Researcher: What is the starting design, and how does it sit? It is an antibody Fv against the D-alanyl carrier protein of Latilactobacillus sakei subsp. sakei.

Target: MDVENTVVEILADLTGNDDIKDDMDMDLFETGTLDSMATVQLLLELQGQLDIDVPVSEFDRNEWATPNKIIAKAKELQ

Starting design: VH: EVQLVESGGGLVKPGGSLKLSCAASGFTFNSHSMSWVRQSPEKRLEWVATIMRGVDNTYYPDSVKGRFTISRDNAKNTLYLQMSSLRSDDTAIYYCTRREGGAYAWAYWGQGTILTVSS VL: DIVVTQSPKFMSTSAGDRVSITCKARQDILAFLNWYQQKPGQSPKLLIYRASDRYTGVPDRFTGSGSGTDFTLTISSVQSEDVADYFCQQILGLTATFGAGTKLELK

Structure prediction before any mutation:
């Protein structure tokens, strides 16, 4: 499974924003693109699609703030 | 205008197979995740498959996993549902739906195609 | 699967009345609950998503409320065009389940 493409597809579906690919360093929380409810869904979809197990209690908003950071974290946790 | 048109329903005996199609128009097909939802004669709605905008990511409930395969042909703007090992409780209207990003919901539905599984 | 239980199954009311339909989830689903309307002979139509947000074109008389496990769809003044079946749907994670439906009739 291609981690980069999968993360981008998840984020596009969660946010309704097809432009994720155009700014992979955009801060998803500061821009309001991703809220706390969508964050729960993100972690569940990462678990279901990539077998990545991140408890919500271990979620760090700064480490997961951009598409590139999410991809890097997902690759690290595989 | 967004249009979803299902076809391929019919009468099938238990254990049989059937492939449904959904022709999509009025939007950029390969930018949307797509789903199939069925409605039983008792009016019960059940989600049965989702395919993400990438063709490799598919999801099913346990009730159909291993028997149903969702697929898409982005060049033809067409969604498919291959069904096998059909049972009488698969009898339903099958709807093609478009998942709306951001909303976590299905805002566009076709008119449905009828599958009847009967001996 | 996250079971959602919808009530009542059937409701008969008069035009202008306020009605409420409830949906209870077996576990906390935050606000991942949607409401659909299905008029006789038609496909389902999205009314409410994320528990309380009206979809485009949905009249103001439809209000969704609740979070966690208890959710309500309220129609503040029922009109004749509201005769339909109503379904809640949870969509937490990669799966979705629907309530059994509520049939609304006028009389």
């Amino acid at each position: 499974m291609d981690v980069e493409n999968t993360v981008v597809e998840i984020l596009a579906d969660l946010t309704g924003n097809d432009d994720i690919k155009d700014d992979m360093d955009m801060d998803l929380f500061e821009t309001g693109t991703l809220d706390s409810m969508a964050t729960v869904q993100l972690l569940l979809e990462l678990q279901g699609q990539l077998d990545i197990d991140v408890p919500v209690s271990e979620f760090d908003r700064n480490e997961w703030a951009t598409p590139n950071k999410i991809i890097a974290k997902a690759k690290e946790l595989q | 205008e967004v249009q979803l048109v299902e076809s391929g329903g019919g009468l099938v005996k238990p254990g049989g197979s059937l492939k449904l199609s959904c022709a999509a128009s009025g939007f950029t097909f390969n930018s949307h995740s797509m789903s199939w939802v069925r409605q039983s004669p008792e009016k019960r709605l059940e989600w049965v498959a989702t395919i993400m905008r990438g063709v490799d990511n598919t999801y099913y409930p346990d009730s159909v996993k291993g028997r149903f395969t969702i697929s898409r042909d982005n060049a033809k703007n067409t969604l498919y549902l291959q069904m096998s090992s059909l049972r009488s409780d698969d009898t339903a209207i099958y709807y093609c739906t478009r998942r709306e990003g951001g909303a976590y919901a299905w805002a566009y539905w076709g008119q449905g195609t009828i599958l009847t599984v009967s001996s | 699967d996250i079971v959602v239980t919808q009530s009542p199954k059937f409701m008969s009311t008069s035009a202008g009345d306020r009605v409420s339909i409830t949906c209870k989830a077996r576990q906390d689903i935050l606000a991942f609950l949607n409401w659909y309307q299905q008029k006789p002979g038609q496909s389902p139509k999205l009314l409410i998503y994320r528990a309380s947000d009206r979809y485009t074109g949905v009249p103001d008389r439809f209000t969704g409320s609740g979070s966690g496990t208890d959710f309500t769809l309220t129609i503040s003044s029922v009109q004749s065009e509201d005769v339909a079946d109503y379904f809640c749907q949870q969509i937490l994670g990669l799966t979705a389940t629907f309530g059994a439906g509520t049939k609304l009739e006028l009389k």

Modeller: It covers a mostly helical, acid-rich surface. On the heavy chain (HC), Ser33 hydrogen-bonds to target Asp13, Arg53 forms salt bridges with target Asp13 and Asp18, and Arg99 pairs with target Glu45. The light chain (LC) lies over target Met37, Val40, Gln41 and Leu44, with its Arg50 reaching target Asp35. Numbering is sequential along each chain. All structures and outcomes here are computed, and none is confirmed by experiment.

Researcher: With that as the reference, what do LC G93L and L94F do together?

Modeller: The candidate ranks far worse. In the reference, the LC Gly93 backbone hydrogen-bonds to target Gln41, and LC Leu94 rests against target Glu45 and Gly48. Larger side chains may crowd this part of CDR-L3, but the new arrangement is uncertain and neither change is isolated.

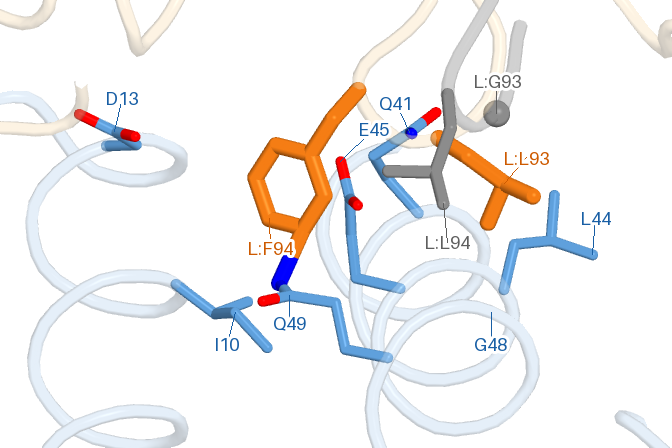
LC G93L and L94F near target Gln41, Glu45 and Gly48, with old side chains gray, new ones orange and target residues blue. Each close-up shows one of several predicted models, with close polar atoms joined by dashes; the description keeps to bonds found in a majority of the models.

Researcher: How about HC G54K with LC G93F?

Modeller: That brings a large predicted loss. Both glycines make backbone hydrogen bonds, HC Gly54 to target Glu9 and LC Gly93 to target Gln41. Such close approaches may leave little room for side chains, though the candidate has no reliable placement to confirm it.

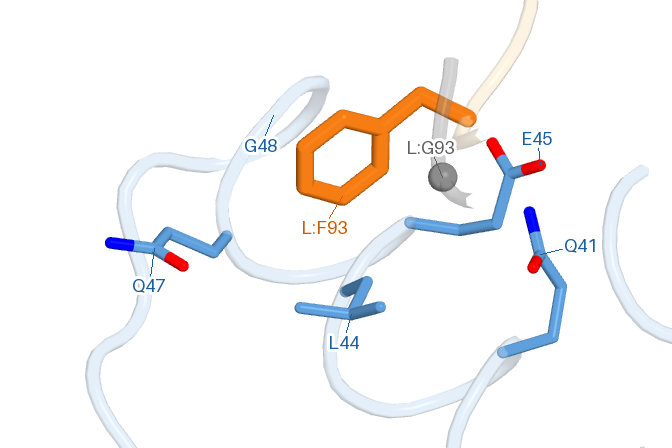
LC G93F near target Gln41, Leu44 and Glu45.

Researcher: And HC Y104W with LC G93L?

Modeller: It ranks worse. HC Tyr104, in CDR-H3, lies against target Leu14 and Ala38, and the contacts of the bulkier tryptophan are uncertain. Every candidate that replaces LC Gly93 loses ground, which suggests glycine suits that spot, although each carries another change.

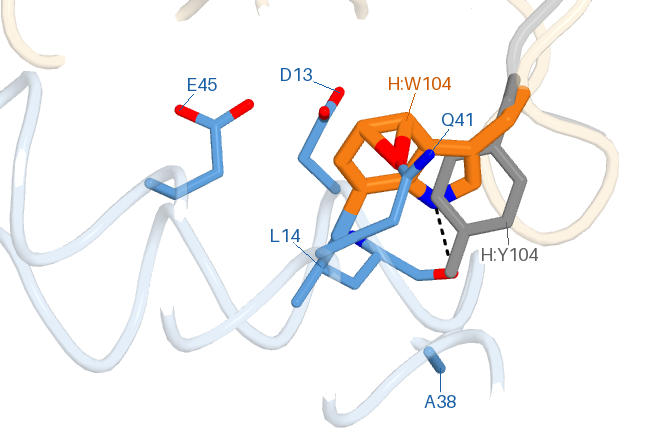
HC Y104W near target Leu14, Ala38 and Gln41.

Researcher: What happens with HC G101N?

Modeller: Predicted binding is improved, and this becomes the reference. Gly101 in CDR-H3 only grazes target Asp13, Thr15 and Gly16, whereas asparagine settles against Asp13, plausibly filling a polar gap. Meanwhile HC Met52 shifts from target Asp13 to Gln49, and HC Asn57 loses its hydrogen bond to target Glu9.

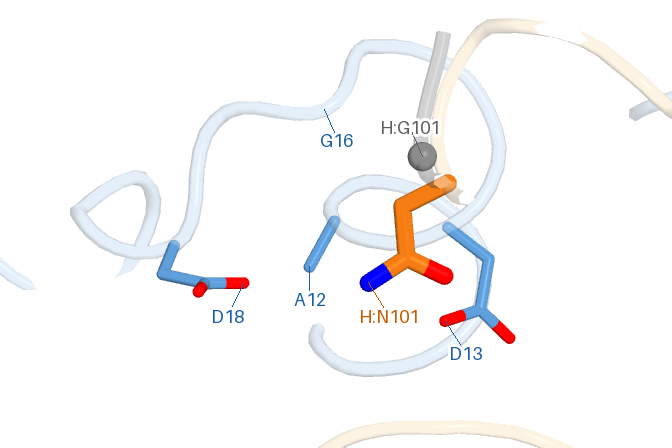
HC G101N near target Asp13 and Gly16.

Researcher: What about LC F32D?

Modeller: Predicted binding is much weaker, and the complex is poorly defined. The Phe32 ring in CDR-L1 covers target Met37 and Gln41. Aspartate probably gives up that cover while bringing negative charge toward an acidic protein.

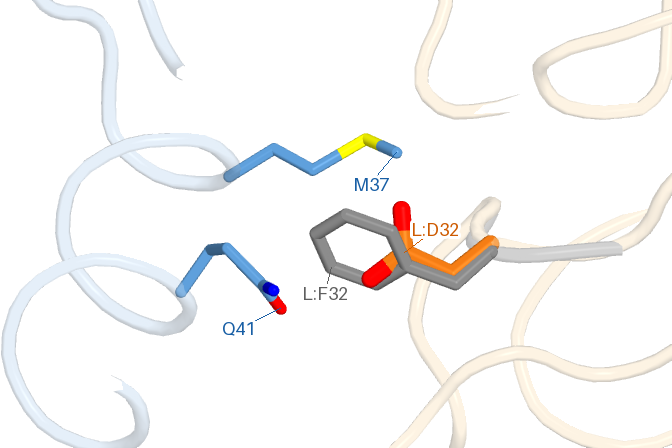
LC F32D laid onto the reference pose, beside target Met37 and Gln41.

Researcher: Suppose HC M52Y is combined with HC N101G.

Modeller: The pair ranks worse. Met52 in CDR-H2 leans on target Gln49, while tyrosine meets target Asp13 and hydrogen-bonds to Glu45 and Gln49. However, Gly101 loses asparagine's close fit, and HC Arg53 loses its salt bridge to target Asp13. Those losses may outweigh the new hydrogen bonds, including some gained elsewhere in the HC.

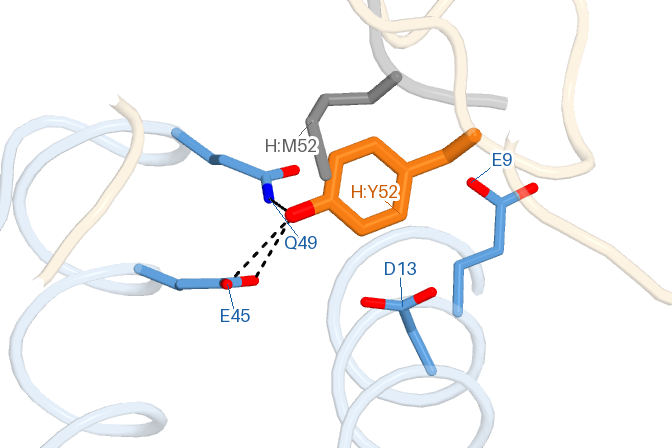
HC M52Y among target Asp13, Glu45 and Gln49.

Researcher: How does HC G54K fare with HC G102A?

Modeller: It ranks far worse, with no dependable placement. HC Gly54 now only brushes target Glu9, while HC Gly102 hydrogen-bonds to target Asp13, backbone to backbone. Even a methyl group could disturb that geometry, but the lysine, present in an earlier large loss, could also be responsible.

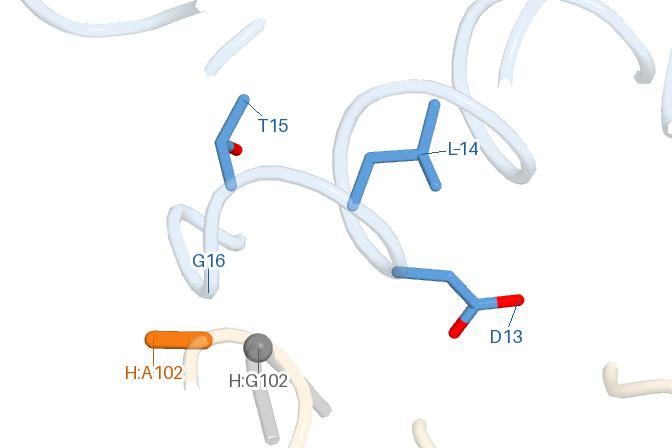
HC G102A near target Asp13, Leu14 and Thr15.

Researcher: What does LC F32Y do?

Modeller: It gives a predicted gain and joins HC Asn101 in the reference. The ring still covers target Met37 and Gln41, and tyrosine adds a hydrogen bond to the Met37 backbone, a likely source of the gain. The HC adjusts too: Met52 picks up target Glu9 and Ile10, Arg99 loses target Glu45, and Tyr104 trades a hydrogen bond to the target Leu14 backbone for contact with Asp13.

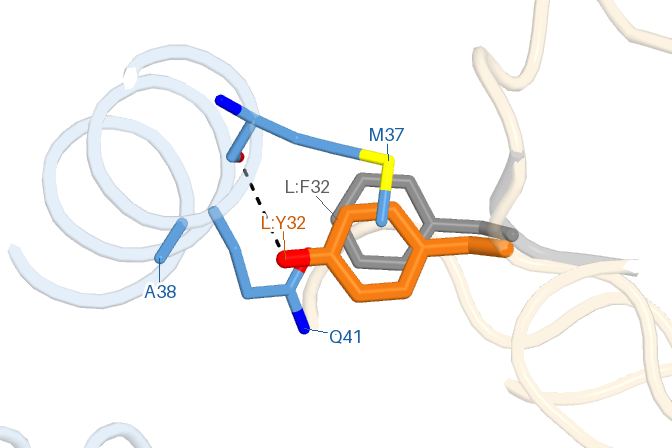
LC F32Y beside target Met37, Ala38 and Gln41.

Researcher: And HC Y59H?

Modeller: Predicted binding is reduced. Tyr59 in CDR-H2 just skims target Gln49, and histidine is similarly distant from Gly48 and Gln49. The cost may be indirect, since HC Met52 leaves target Glu9 and Ile10, and LC Ile91 loses its backbone hydrogen bond to target Gln41.

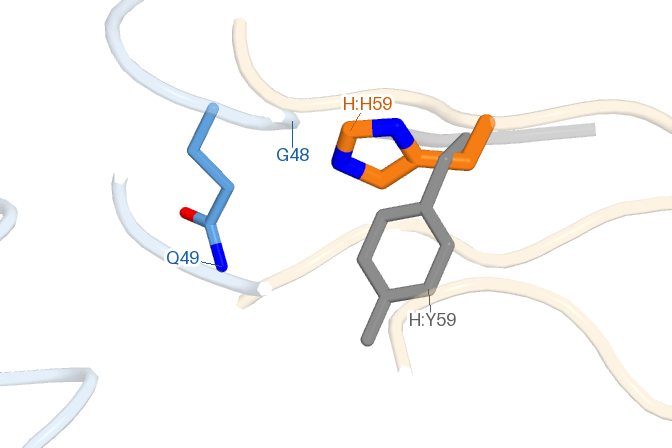
HC Y59H near target Gly48 and Gln49.

Researcher: What comes of HC R99G with LC I91N?

Modeller: A large predicted loss, with the new contacts unresolved. HC Arg99 forms a salt bridge with target Asp13 in the reference, which glycine cannot supply. LC Ile91 binds target Gln41 through its backbone, so its side chain may help shape the loop. The two effects cannot be separated.

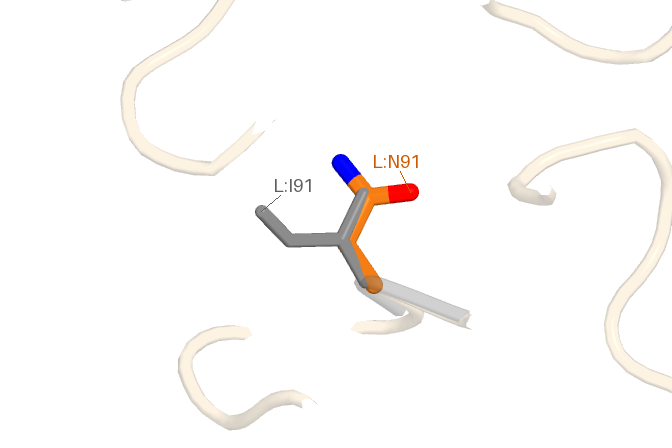
LC I91N laid onto the reference pose, with no target residue close enough to draw.

Researcher: How about HC S31D with LC Y32N?

Modeller: This candidate ranks far worse. HC Ser31 in CDR-H1 sits at the edge of target Asp18, so aspartate puts like charges close together. LC Asn32 keeps only a faint touch on target Met37, losing tyrosine's hydrogen bond and its cover of Gln41. Either change could hurt.

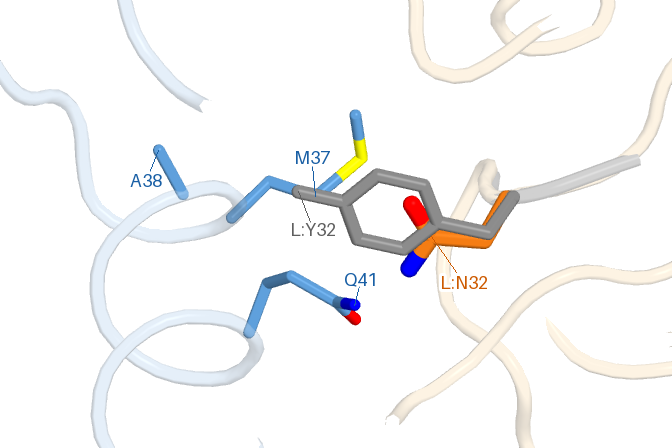
LC Y32N near target Met37, Ala38 and Gln41.

Researcher: What is the effect of HC S33K?

Modeller: Predicted binding is much weaker. Serine hydrogen-bonds to target Asp13, and lysine forms salt bridges with both Asp13 and Glu45. But HC Arg99 loses its own bridge to target Asp13, and HC Met52 and Asn57 lose contact with target Ile10 and Gln49, respectively. The long lysine seems to compete with neighbours already serving this patch.

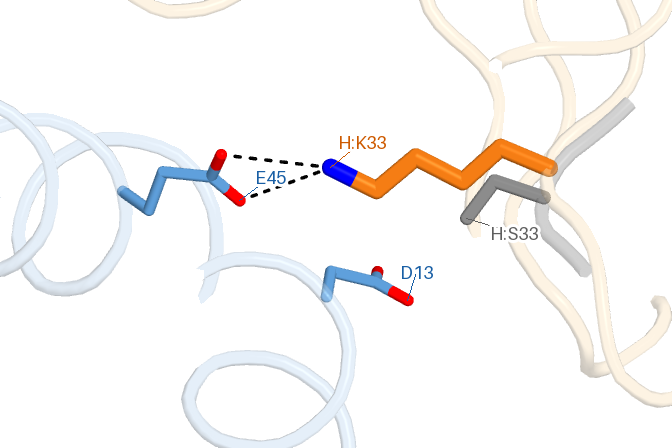
HC S33K beside target Asp13 and Glu45.

Researcher: And HC N101G with HC Y104F?

Modeller: Together they give a predicted loss. HC Tyr104 now contacts target Asp13, Leu14, Gln41 and Glu45, with a hydrogen bond to Glu45, and phenylalanine retains only Leu14 and Gln41. Gly101 again loosens the contact with target Asp13. Because that reverses an earlier gain, the result does not show that the hydroxyl matters.

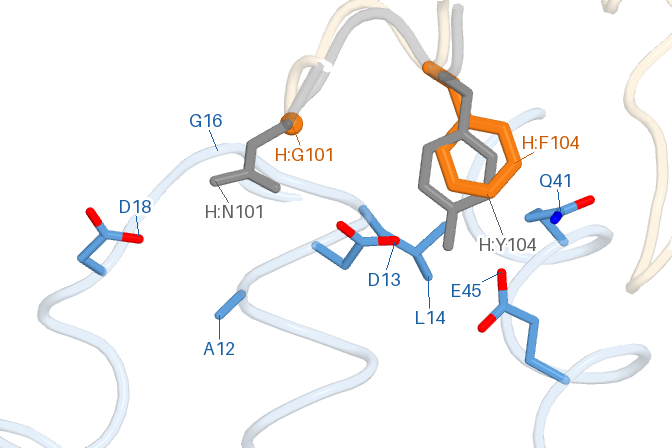
HC Y104F and N101G near target Asp13, Leu14, Gln41 and Glu45.

Researcher: How does HC Y59L compare?

Modeller: It ranks worse. Leucine, like tyrosine, hardly reaches target Gln49, and HC Asn57 loses its contact there. Taken with the histidine result, this suggests Tyr59 supports neighbouring contacts.

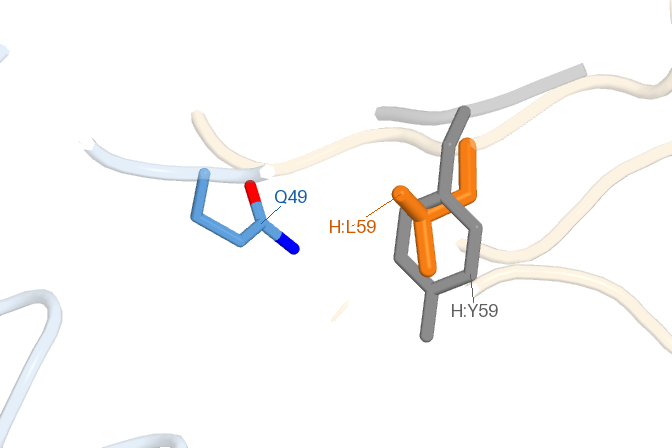
HC Y59L near target Gln49.

Researcher: What about LC Y32V?

Modeller: Predicted binding is greatly reduced. Valine still meets target Met37 but loses Gln41 and the hydrogen bond to the Met37 backbone. HC Met52 and Asn57 also shed contacts, although HC Tyr59 gains a hydrogen bond to target Gln49. Along with aspartate and asparagine, valine suggests that LC position 32 needs an aromatic ring's reach.

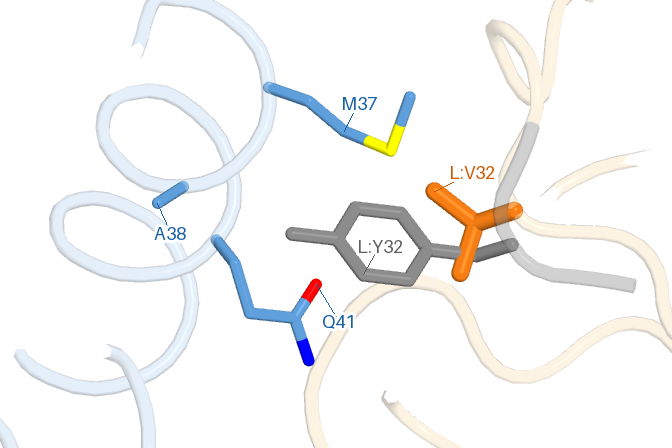
LC Y32V beside target Met37 and Gln41.

Researcher: What happens with HC R53I?

Modeller: It ranks far worse. Arginine in CDR-H2 lies along target Glu9 and forms salt bridges with Asp13 and Asp18, whereas isoleucine only grazes Glu9 and Ala12. Leaving this acidic cluster without its positive partner probably explains the loss, despite a new contact between HC Asn101 and target Gly16.

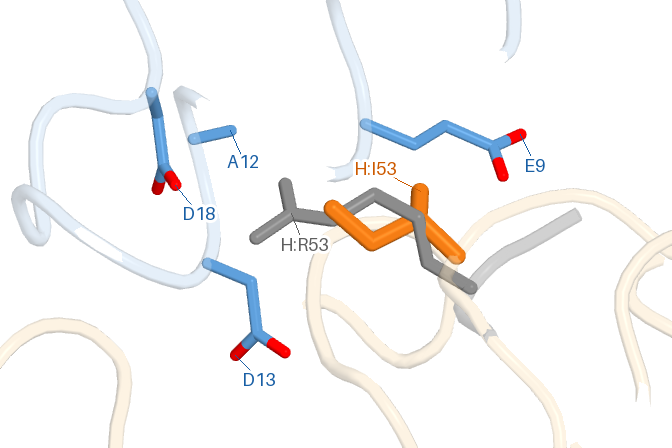
HC R53I near target Glu9, Asp13 and Asp18.

Researcher: And HC T58V?

Modeller: Predicted binding is essentially unchanged, so the reference stays. Threonine has no consistent target contact, and the similarly shaped valine scarcely reaches target Gln49. This CDR-H2 side chain appears peripheral.

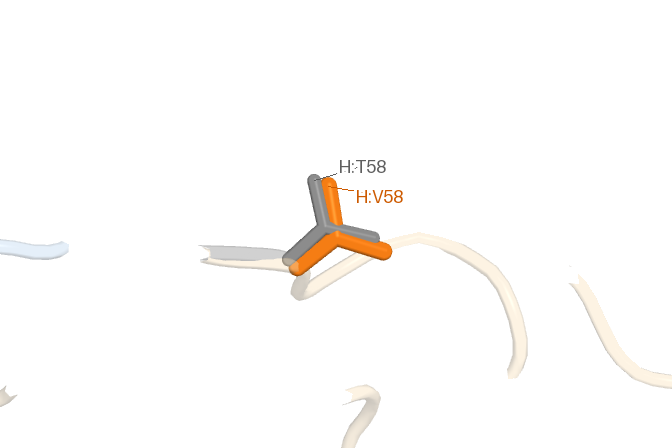
HC T58V, with no target residue close enough to draw.

Researcher: What do HC F29I and HC Y104V do together?

Modeller: Predicted binding is stronger, and both enter the reference. Position 29 in CDR-H1 has no lasting target contact before or after. Val104 only brushes target Leu14 and Gln41, giving up tyrosine's broad contact and hydrogen bond. HC Arg99 regains its salt bridge to target Glu45 and HC Met52 reaches target Thr6, while HC Ser33 loses its hydrogen bond to target Asp13. A smaller side chain may give Arg99 room, but the contacts do not clearly explain the gain, and neither change can be credited alone.

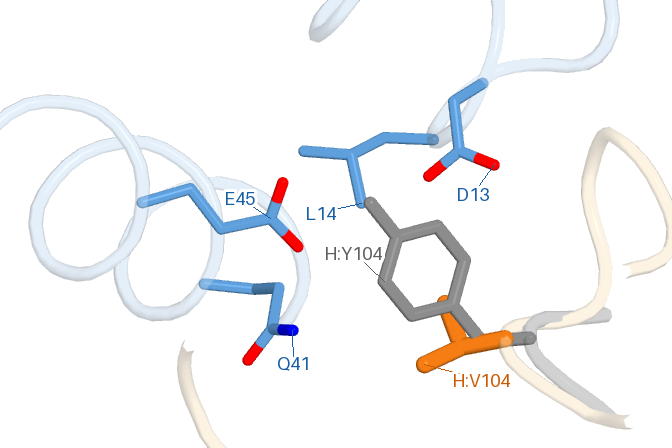
HC Y104V near target Leu14, Gln41 and Glu45.

Researcher: Which design is best overall?

Modeller: That one, carrying HC F29I, G101N and Y104V with LC F32Y. It ranks far better than the start, and its interface is predicted with confidence.

Final design: VH: EVQLVESGGGLVKPGGSLKLSCAASGFTINSHSMSWVRQSPEKRLEWVATIMRGVDNTYYPDSVKGRFTISRDNAKNTLYLQMSSLRSDDTAIYYCTRRENGAVAWAYWGQGTILTVSS VL: DIVVTQSPKFMSTSAGDRVSITCKARQDILAYLNWYQQKPGQSPKLLIYRASDRYTGVPDRFTGSGSGTDFTLTISSVQSEDVADYFCQQILGLTATFGAGTKLELK

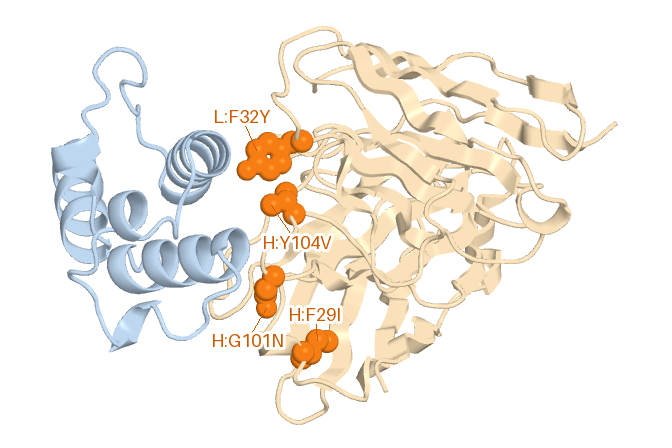
The whole final complex, with the target pale blue, the binder pale orange and side chains that differ from the start as orange spheres.

Researcher: So what does this target want from a binder?

Modeller: The predictions favor well-placed positive charge over its acidic patch. In the final design, HC Arg53 pairs with target Glu9 and Asp18, HC Arg99 with target Asp13 and Glu45, and LC Arg50 with target Asp35. They also favor an aromatic ring at LC 32, preferably tyrosine, which covers target Met37 and Gln41 and hydrogen-bonds to the Met37 backbone. Nonpolar LC Leu30, Leu92 and Leu94 and HC Met52 provide further packing.

Asparagine is preferred to glycine at HC 101, though it has no firm contact in the final complex. Tyrosine is preferred at HC 59, and HC 104 can be small, at least alongside HC Ile29. Glycine looks safest at LC 93, HC 102 and HC 54, although that evidence comes from paired changes.

The predictions argue against shrinking LC 32, removing the charge at HC 53, crowding HC 33 with lysine and, less certainly, placing an acid beside target Asp18. A new salt bridge or hydrogen bond can still come with a predicted loss when neighbouring contacts give way.